# A minibinder's interface with alkyl hydroperoxide reductase E

The target is alkyl hydroperoxide reductase E, a peroxide-reducing enzyme. The site is an alanine-rich helix and nearby loops that expose polar and aromatic side chains.

Target sequence: MALQIGDEAPDFTLTDHSGEAITLSELRGRPVVLVFYPAAFTGRCTGELCSIRDELAQFEGADARVFGVSVDTAASLGAFHEQEGLTFPLLSDFWPHGAVAQAYDAFLPERGVATRATYVIDREGRIAAHFRVSPSESRDMGAYREALAQLS

Starting binder, 65 residues long: SKLEEVLEEMEEVFEMMVEDFEKLMKFYNEKGGDGEENKKKKNKAIRMLFREYASYIKYILKKLQ

Predicted starting complex, target first:
């Protein structure tokens, strides 16, 4: 069910919080970190994304690009991004609803939202690491650090 | 029936859209601005929101064809 290390990451094109189209396969050459989360404007999701913003240096140290992914509309993500002062893009998996989350085994059909799954994708577009926690837990910054260490 | 299912799904989508619209308007109105920059951001957000929902609505309508 989950993607495995070494698999080619499923490609996608999503609209980010500013209305710009982001295509995963066009980002090759730099690592990509996809941070799936259930919903904007909620306490745990906000806390996790703000922690990433506050510790962005470790992602930049790995030359990695970070993207949050949720089923919120891009319009709502734009407001959320501004309200919380986020410094990395948020991608809208609103339509087709949750399609990218499903491709990454990161969709909760009972709730219609993404799970708390994180994927680290290497410069060649292959999955280098992934981890997840339950919807009621928060991802630890150490887990991100360990996942980034899997990049070569 | 198929029509009844489509109408029910459409009602749910409209409820979602109205709720999202109200949240966006509350956010931009609470920024406290008559400013040109805030007005431009609000207009852009409204256009993006309705374009996103238009895609969903078109999908639902295709079920009648």

Nothing here comes from an experiment: all structures and effects on binding are computed.

The binder's first helix lies against target Ala75, Ala79, Glu82 and Gln83, while its second runs from target Glu82 and Ser18 past Thr73 to Phe94 and Trp95. Every swap is made in the template, meaning the best binder so far.

## The centre of the site and its flanks

The first variant swaps leucine 24 to lysine, phenylalanine 27 to tyrosine, glutamate 52 to arginine and tyrosine 53 to glutamine. Leu24 touches target Ala75, Phe27 target Ala79 and Gln83, and Tyr53 target Phe94. Glu52 rests against target Thr73, Ala74 and Phe94 and hydrogen-bonds to the target backbone at Ala74 and Ala75. Binding drops, per the model. No reliable pose emerges, and no single swap can be blamed.

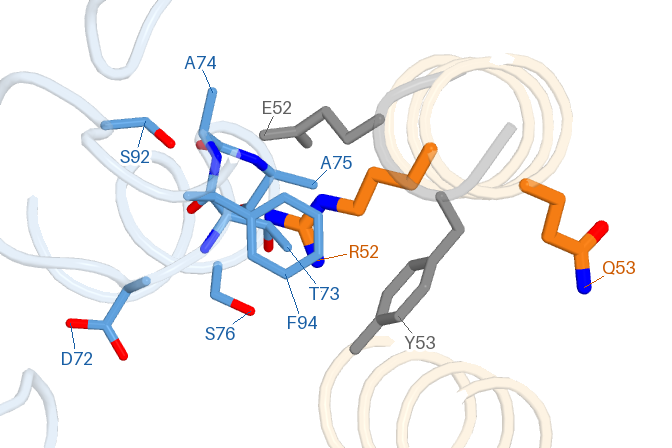
Glutamate 52 to arginine and tyrosine 53 to glutamine, overlaid near target Thr73 and Phe94, with old side chains gray, new ones orange and target residues blue. Here and below, any dashes link polar atoms that lie close in one sampled model; the description keeps to bonds found in a majority of the models.

Next come phenylalanine 27 to serine, lysine 41 to tyrosine and glutamate 52 to tyrosine. Alongside the Phe27 and Glu52 contacts just described, Lys41 forms a salt bridge with target Glu82. For this variant, predicted affinity declines. Its placement is uncertain, and any of the swaps could be responsible.

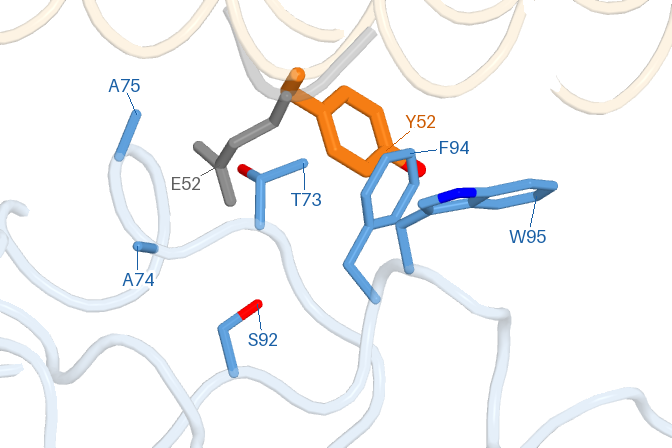
Glutamate 52 to tyrosine, overlaid near target Ala74 and Phe94.

Glutamate 52 to serine changes only the residue bonded to the target's Ala74 and Ala75 backbone. Judged against the template, it weakens predicted binding, leaving no dependable pose. Those alanines begin a helix, where free backbone NH groups welcome a negative charge. Serine is neutral and probably too short to reach them.

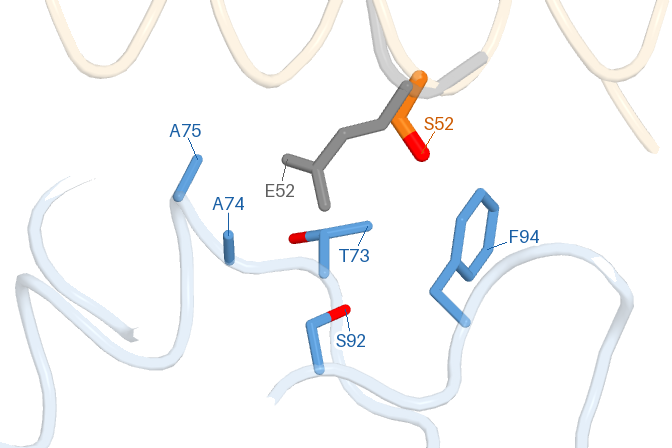
Glutamate 52 to serine, overlaid near target Ala74 and Ala75.

Tyrosine 53 to methionine replaces the ring against target Phe94. Modelled binding holds steady, and the template stays. Met53 makes no lasting contact, but binder Met16 and Met17 now meet target Phe94, with Met16 also reaching target His97. This may offset the loss of the ring and of the binder's links from Lys31, Lys44 and Leu49 to target Glu82, Ser18 and Ala75, respectively.

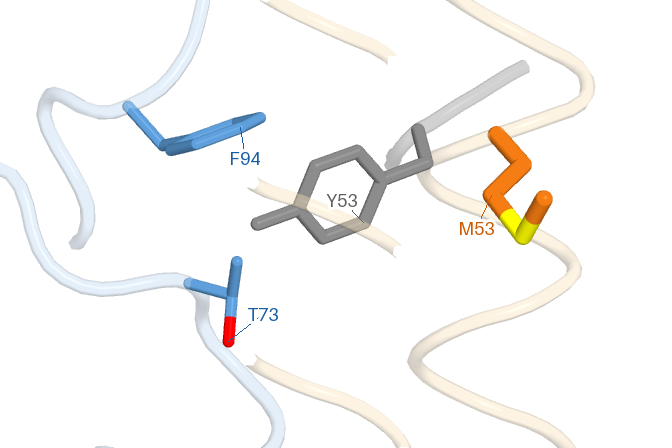
Tyrosine 53 to methionine, with target Thr73 and Phe94.

Another variant combines tyrosine 28 to arginine, alanine 45 to glutamine, glutamate 52 to glutamine and tyrosine 59 to leucine. Tyr28 and Ala45 only graze target Ala79 and Ala75, Glu52 holds the target backbone, and Tyr59 leans on target Trp95. Predicted affinity declines, with no clear pose. Losing the charge at position 52 may matter, but the other swaps cloud that reading.

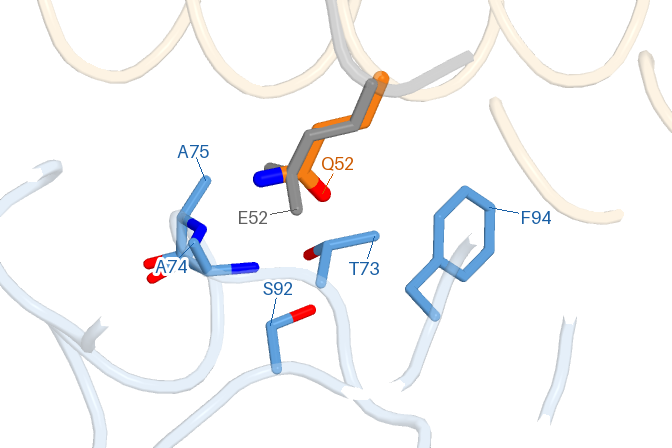
Glutamate 52 to glutamine, overlaid near target Ala74 and Ala75.

Tyrosine 53 to leucine again removes the ring beside target Phe94. Against the template, which is kept, it makes essentially no difference to predicted binding. Leu53 finds no steady partner, and binder Met16 and Met17 make the same new contacts as before. Hydrogen bonds from Lys44 to target Ser18 and from Glu52 to target Ala75 lapse. The ring seems dispensable, perhaps because the methionines compensate.

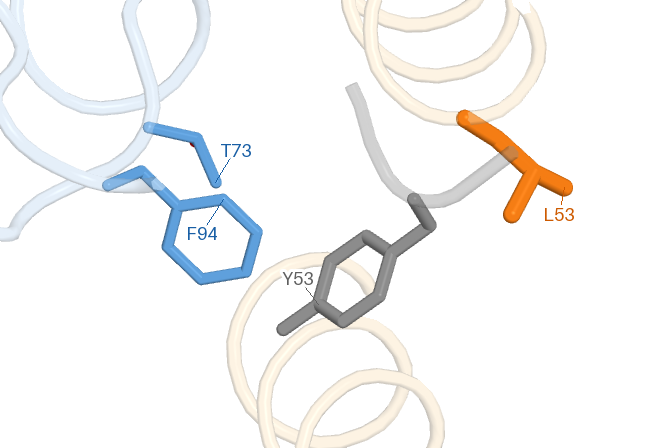
Tyrosine 53 to leucine, with target Thr73 and Phe94.

Lysine 41 to histidine alters a salt-bridge partner of target Glu82. Binding drops in the model, and the pose becomes uncertain. Histidine, shorter and mostly uncharged, probably cannot sustain the bridge.

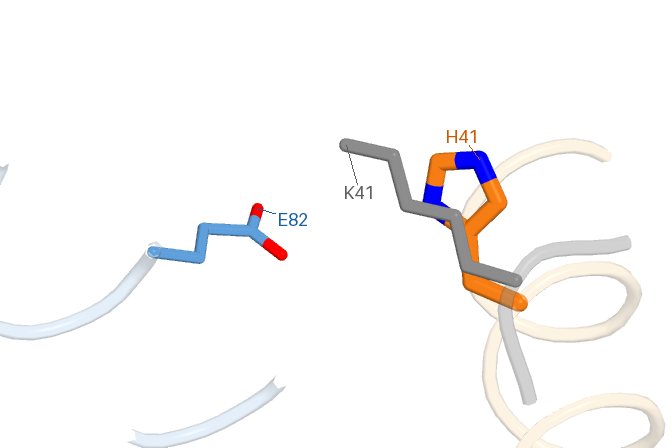
Lysine 41 to histidine, with target Glu82.

Leucine 49 to lysine, glutamate 52 to aspartate and tyrosine 53 to leucine come together. Leu49 touches target Thr73 and Ala75, while the other two share target Phe94. Computed affinity declines, without a trustworthy pose. Leu53 is tolerated alone, so suspicion falls on the charge at 49 or the shortened acid at 52.

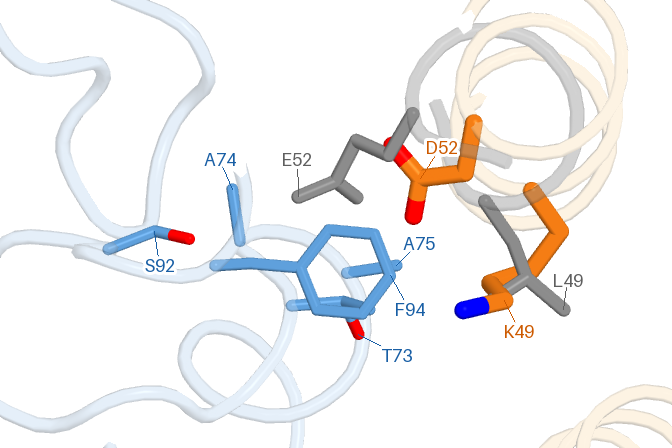
Glutamate 52 to aspartate and leucine 49 to lysine, overlaid near target Thr73 and Ala75.

## Along the target helix to Trp95

Phenylalanine 27 to valine shrinks the side chain lying on target Ala79 and Gln83. Judged against the template, it improves predicted binding and is carried forward. Val27 keeps both partners and adds target Phe41. Binder Leu24 gains target Ser76 and Tyr53 gains target Thr73, although Lys31 loses its salt bridge to target Glu82. The smaller residue may let the helices settle more snugly.

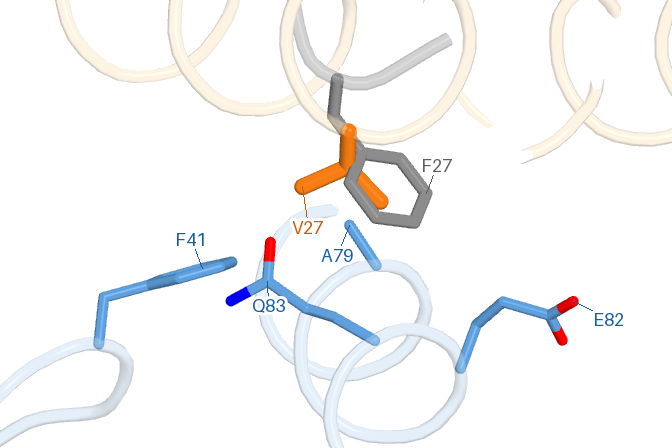
Phenylalanine 27 to valine, with target Phe41, Ala79 and Gln83.

Glutamate 52 to methionine exchanges the backbone-bonding acid for a nonpolar chain of similar length. Binding drops sharply, per the model, and no pose is convincing. Length alone apparently cannot stand in for the carboxylate and its hydrogen bonds.

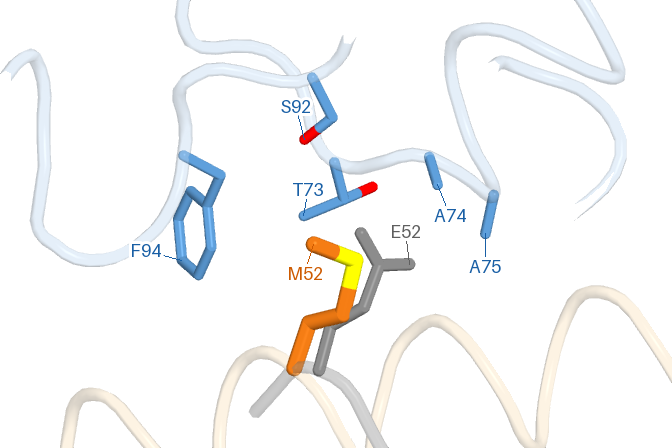
Glutamate 52 to methionine, with target Ala74 and Ala75.

The next swaps are leucine 24 to arginine, tyrosine 53 to valine and serine 55 to alanine. Leu24 covers target Ala75, Ser76 and Ala79, Tyr53 meets target Thr73 and Phe94, and Ser55 touches target Trp95. Predicted affinity declines steeply, and the binder cannot be placed reliably. A long, charged arginine plausibly suits that patch of small residues poorly, though its effect is not isolated.

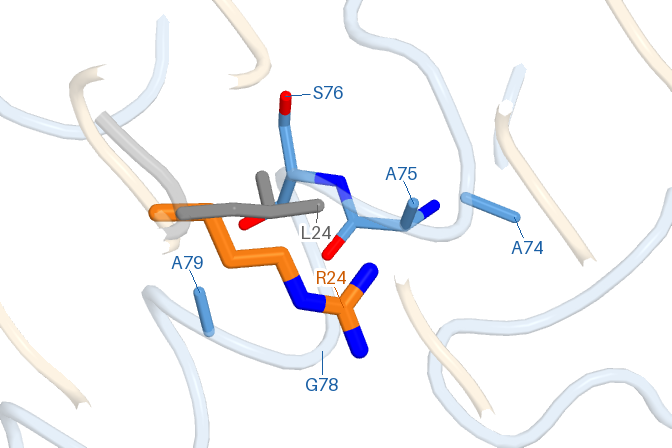
Leucine 24 to arginine, overlaid near target Ala75, Ser76 and Ala79.

Glutamate 52 to leucine joins serine 55 to methionine, tyrosine 56 to phenylalanine and tyrosine 59 to leucine. Glu52 bonds to the target backbone, and the others line target Trp95. Compared with the template, predicted binding is far weaker, with no settled pose. Leucine's inability to accept hydrogen bonds at 52 could explain this, but the other swaps may contribute.

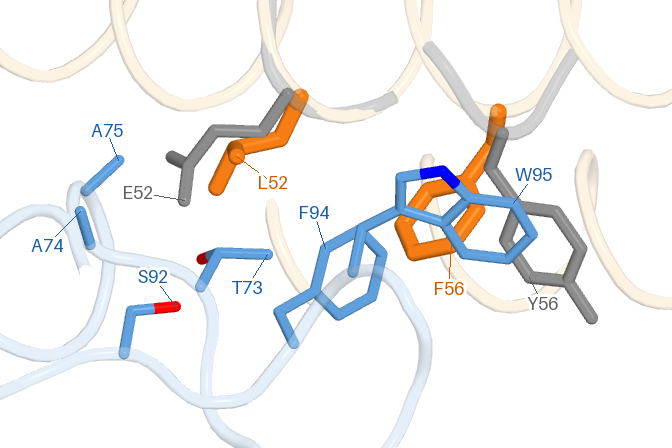
Glutamate 52 to leucine and tyrosine 56 to phenylalanine, overlaid near target Ala74 and Trp95.

## Around target Thr73, Phe41 and Ser18

Aspartate 20 to glutamate lengthens a residue that only brushes target Thr73 and Ser76. Modelled binding rises greatly, and this becomes the template. Glu20 hydrogen-bonds to both and lies against target Thr73 and Phe94. The extra reach seems to outweigh the like charge of nearby target Asp72. Elsewhere, binder Glu9 and Glu12 pick up target Trp95, while Leu24 leaves target Ser76 and Val27 leaves target Ala79 and Gln83.

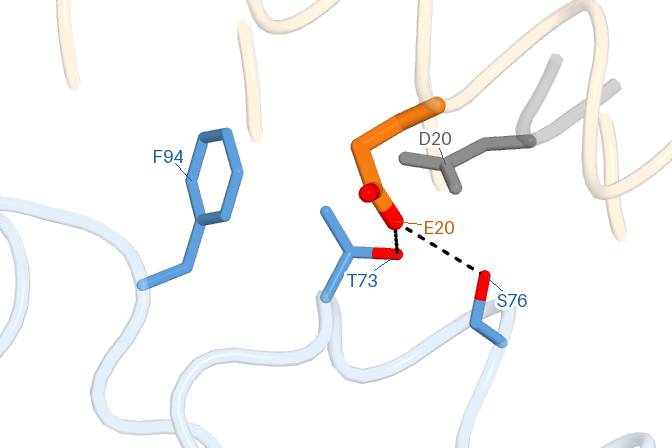
Aspartate 20 to glutamate, with target Thr73, Ser76 and Phe94.

A broader variant swaps lysine 23 to methionine, glutamate 30 to arginine, lysine 31 to isoleucine and serine 55 to arginine. Lys23 forms a salt bridge with target Asp72, Lys31 skims target Gln83, and Glu30 and Ser55 have no stable partner in this template. Predicted affinity improves, and all four are kept.

Met23 now sits on target Phe41, Arg30 hydrogen-bonds to target Gln83, and Ile31 meets target Glu82 and Gln83. Arg55 lies along target Trp95 and bonds to its backbone, while binder Glu9 and Glu12 let go. Leu24 regains target Ser76, and Val27 regains target Ala79, whose backbone now bonds to binder Tyr28. The gain may reflect this wider fit, but no swap earns sole credit.

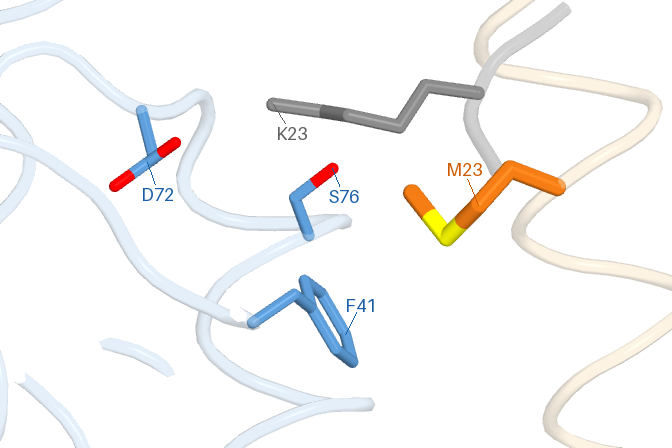
Lysine 23 to methionine, with target Phe41, Asp72 and Ser76.

Lysine 44 to glutamate reverses the charge of a residue hydrogen-bonded to the backbone of target Ser18. Judged against the template, it greatly diminishes predicted binding. Glu44 makes no persistent contact, probably because it cannot donate a hydrogen bond to a carbonyl. Since the single swaps at 53 lose this bond without a net cost, the negative charge may also matter.

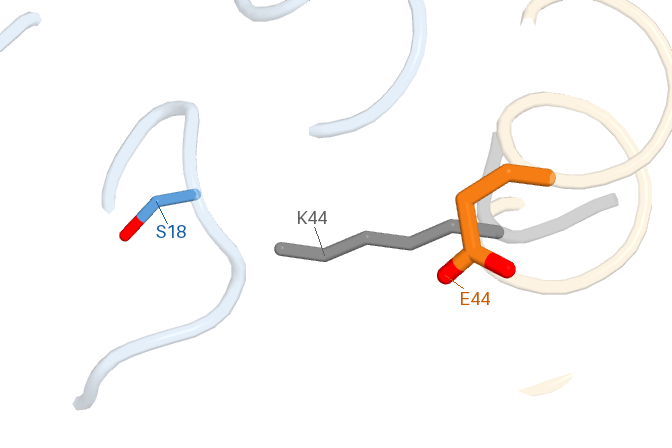
Lysine 44 to glutamate, with target Ser18.

Methionine 23 to glutamine makes the residue on target Phe41 polar. Binding drops, according to the model. Gln23 holds no steady contact, suggesting that this ring prefers a hydrophobic neighbour.

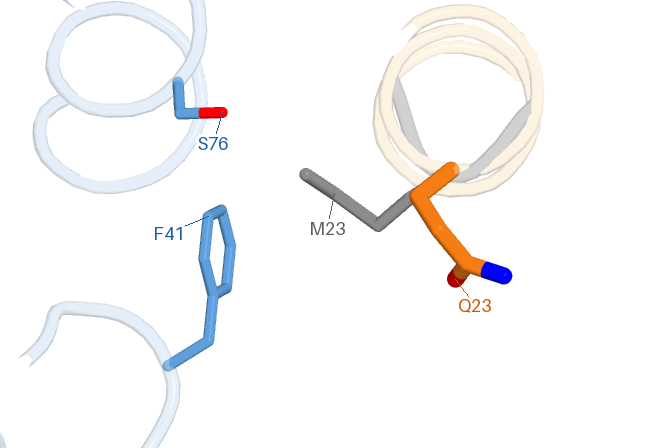
Methionine 23 to glutamine, with target Phe41 and Ser76.

## The two ends of the interface

Tyrosine 28 to isoleucine, arginine 30 to tryptophan, glutamate 52 to aspartate and tyrosine 56 to phenylalanine are combined. Tyr28 hydrogen-bonds to target Ala79, Arg30 to target Gln83, and Glu52 to target Ala74 and Ala75, while Tyr56 touches target Trp95. Computed affinity declines sharply, leaving the pose unresolved. Lost hydrogen bonds are a plausible cause, though the swaps cannot be separated.

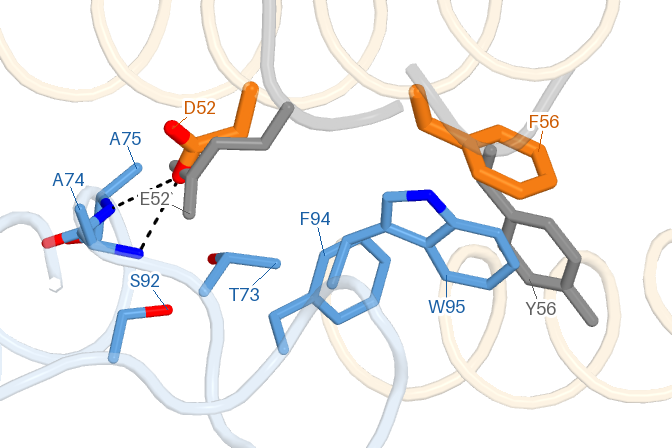
Glutamate 52 to aspartate and tyrosine 56 to phenylalanine, with target Ala74, Ala75 and Trp95.

Serine 1 to glycine accompanies tyrosine 56 to lysine and tyrosine 59 to aspartate. Ser1 has no regular target contact, and both tyrosines rest on target Trp95. Judged against the template, the variant improves predicted binding and replaces it. Gly1 stays unengaged, Lys56 and Asp59 both touch target Trp95, and Asp59 adds a hydrogen bond to it. That bond may help, but none of these swaps is tested alone.

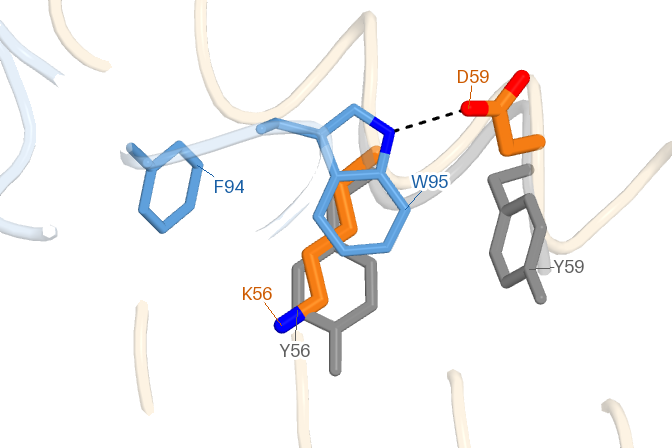
Tyrosine 56 to lysine and tyrosine 59 to aspartate, with target Phe94 and Trp95.

## The whole interface

That variant is the best overall, with predicted binding far better than the starting design's.

Final sequence: GKLEEVLEEMEEVFEMMVEEFEMLMKVYNRIGGDGEENKKKKNKAIRMLFREYARKIKDILKKLQ

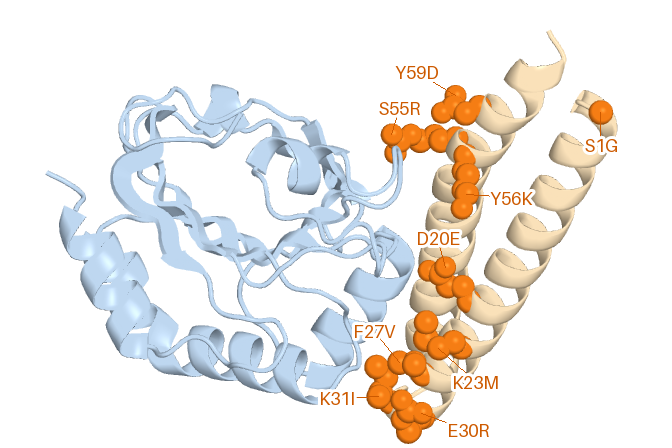
The final complex, with the target pale blue, the binder pale orange and side chains that differ from the start as orange spheres.

The predictions favor glutamates at binder positions 52 and 20, the first bonding to the backbone of target Ala74 and Ala75, the second reaching target Thr73 and Ser76. Around them they favor nonpolar side chains: methionine at 23 and a compact valine at 27 against target Phe41, with binder Leu24, Met48 and Leu49, none varied alone, covering target Ala75.

At the edges, they favor lysine at 41 for target Glu82 and at 44 for target Ser18. Binder Arg30 and Ile31 near target Gln83, and binder Arg55, Lys56 and Asp59 around target Trp95, have support only from combined swaps. Position 53 tolerates methionine or leucine. The predictions argue against replacing binder Glu52, shortening Glu20, or putting histidine at 41, an acid at 44 or a polar glutamine at 23.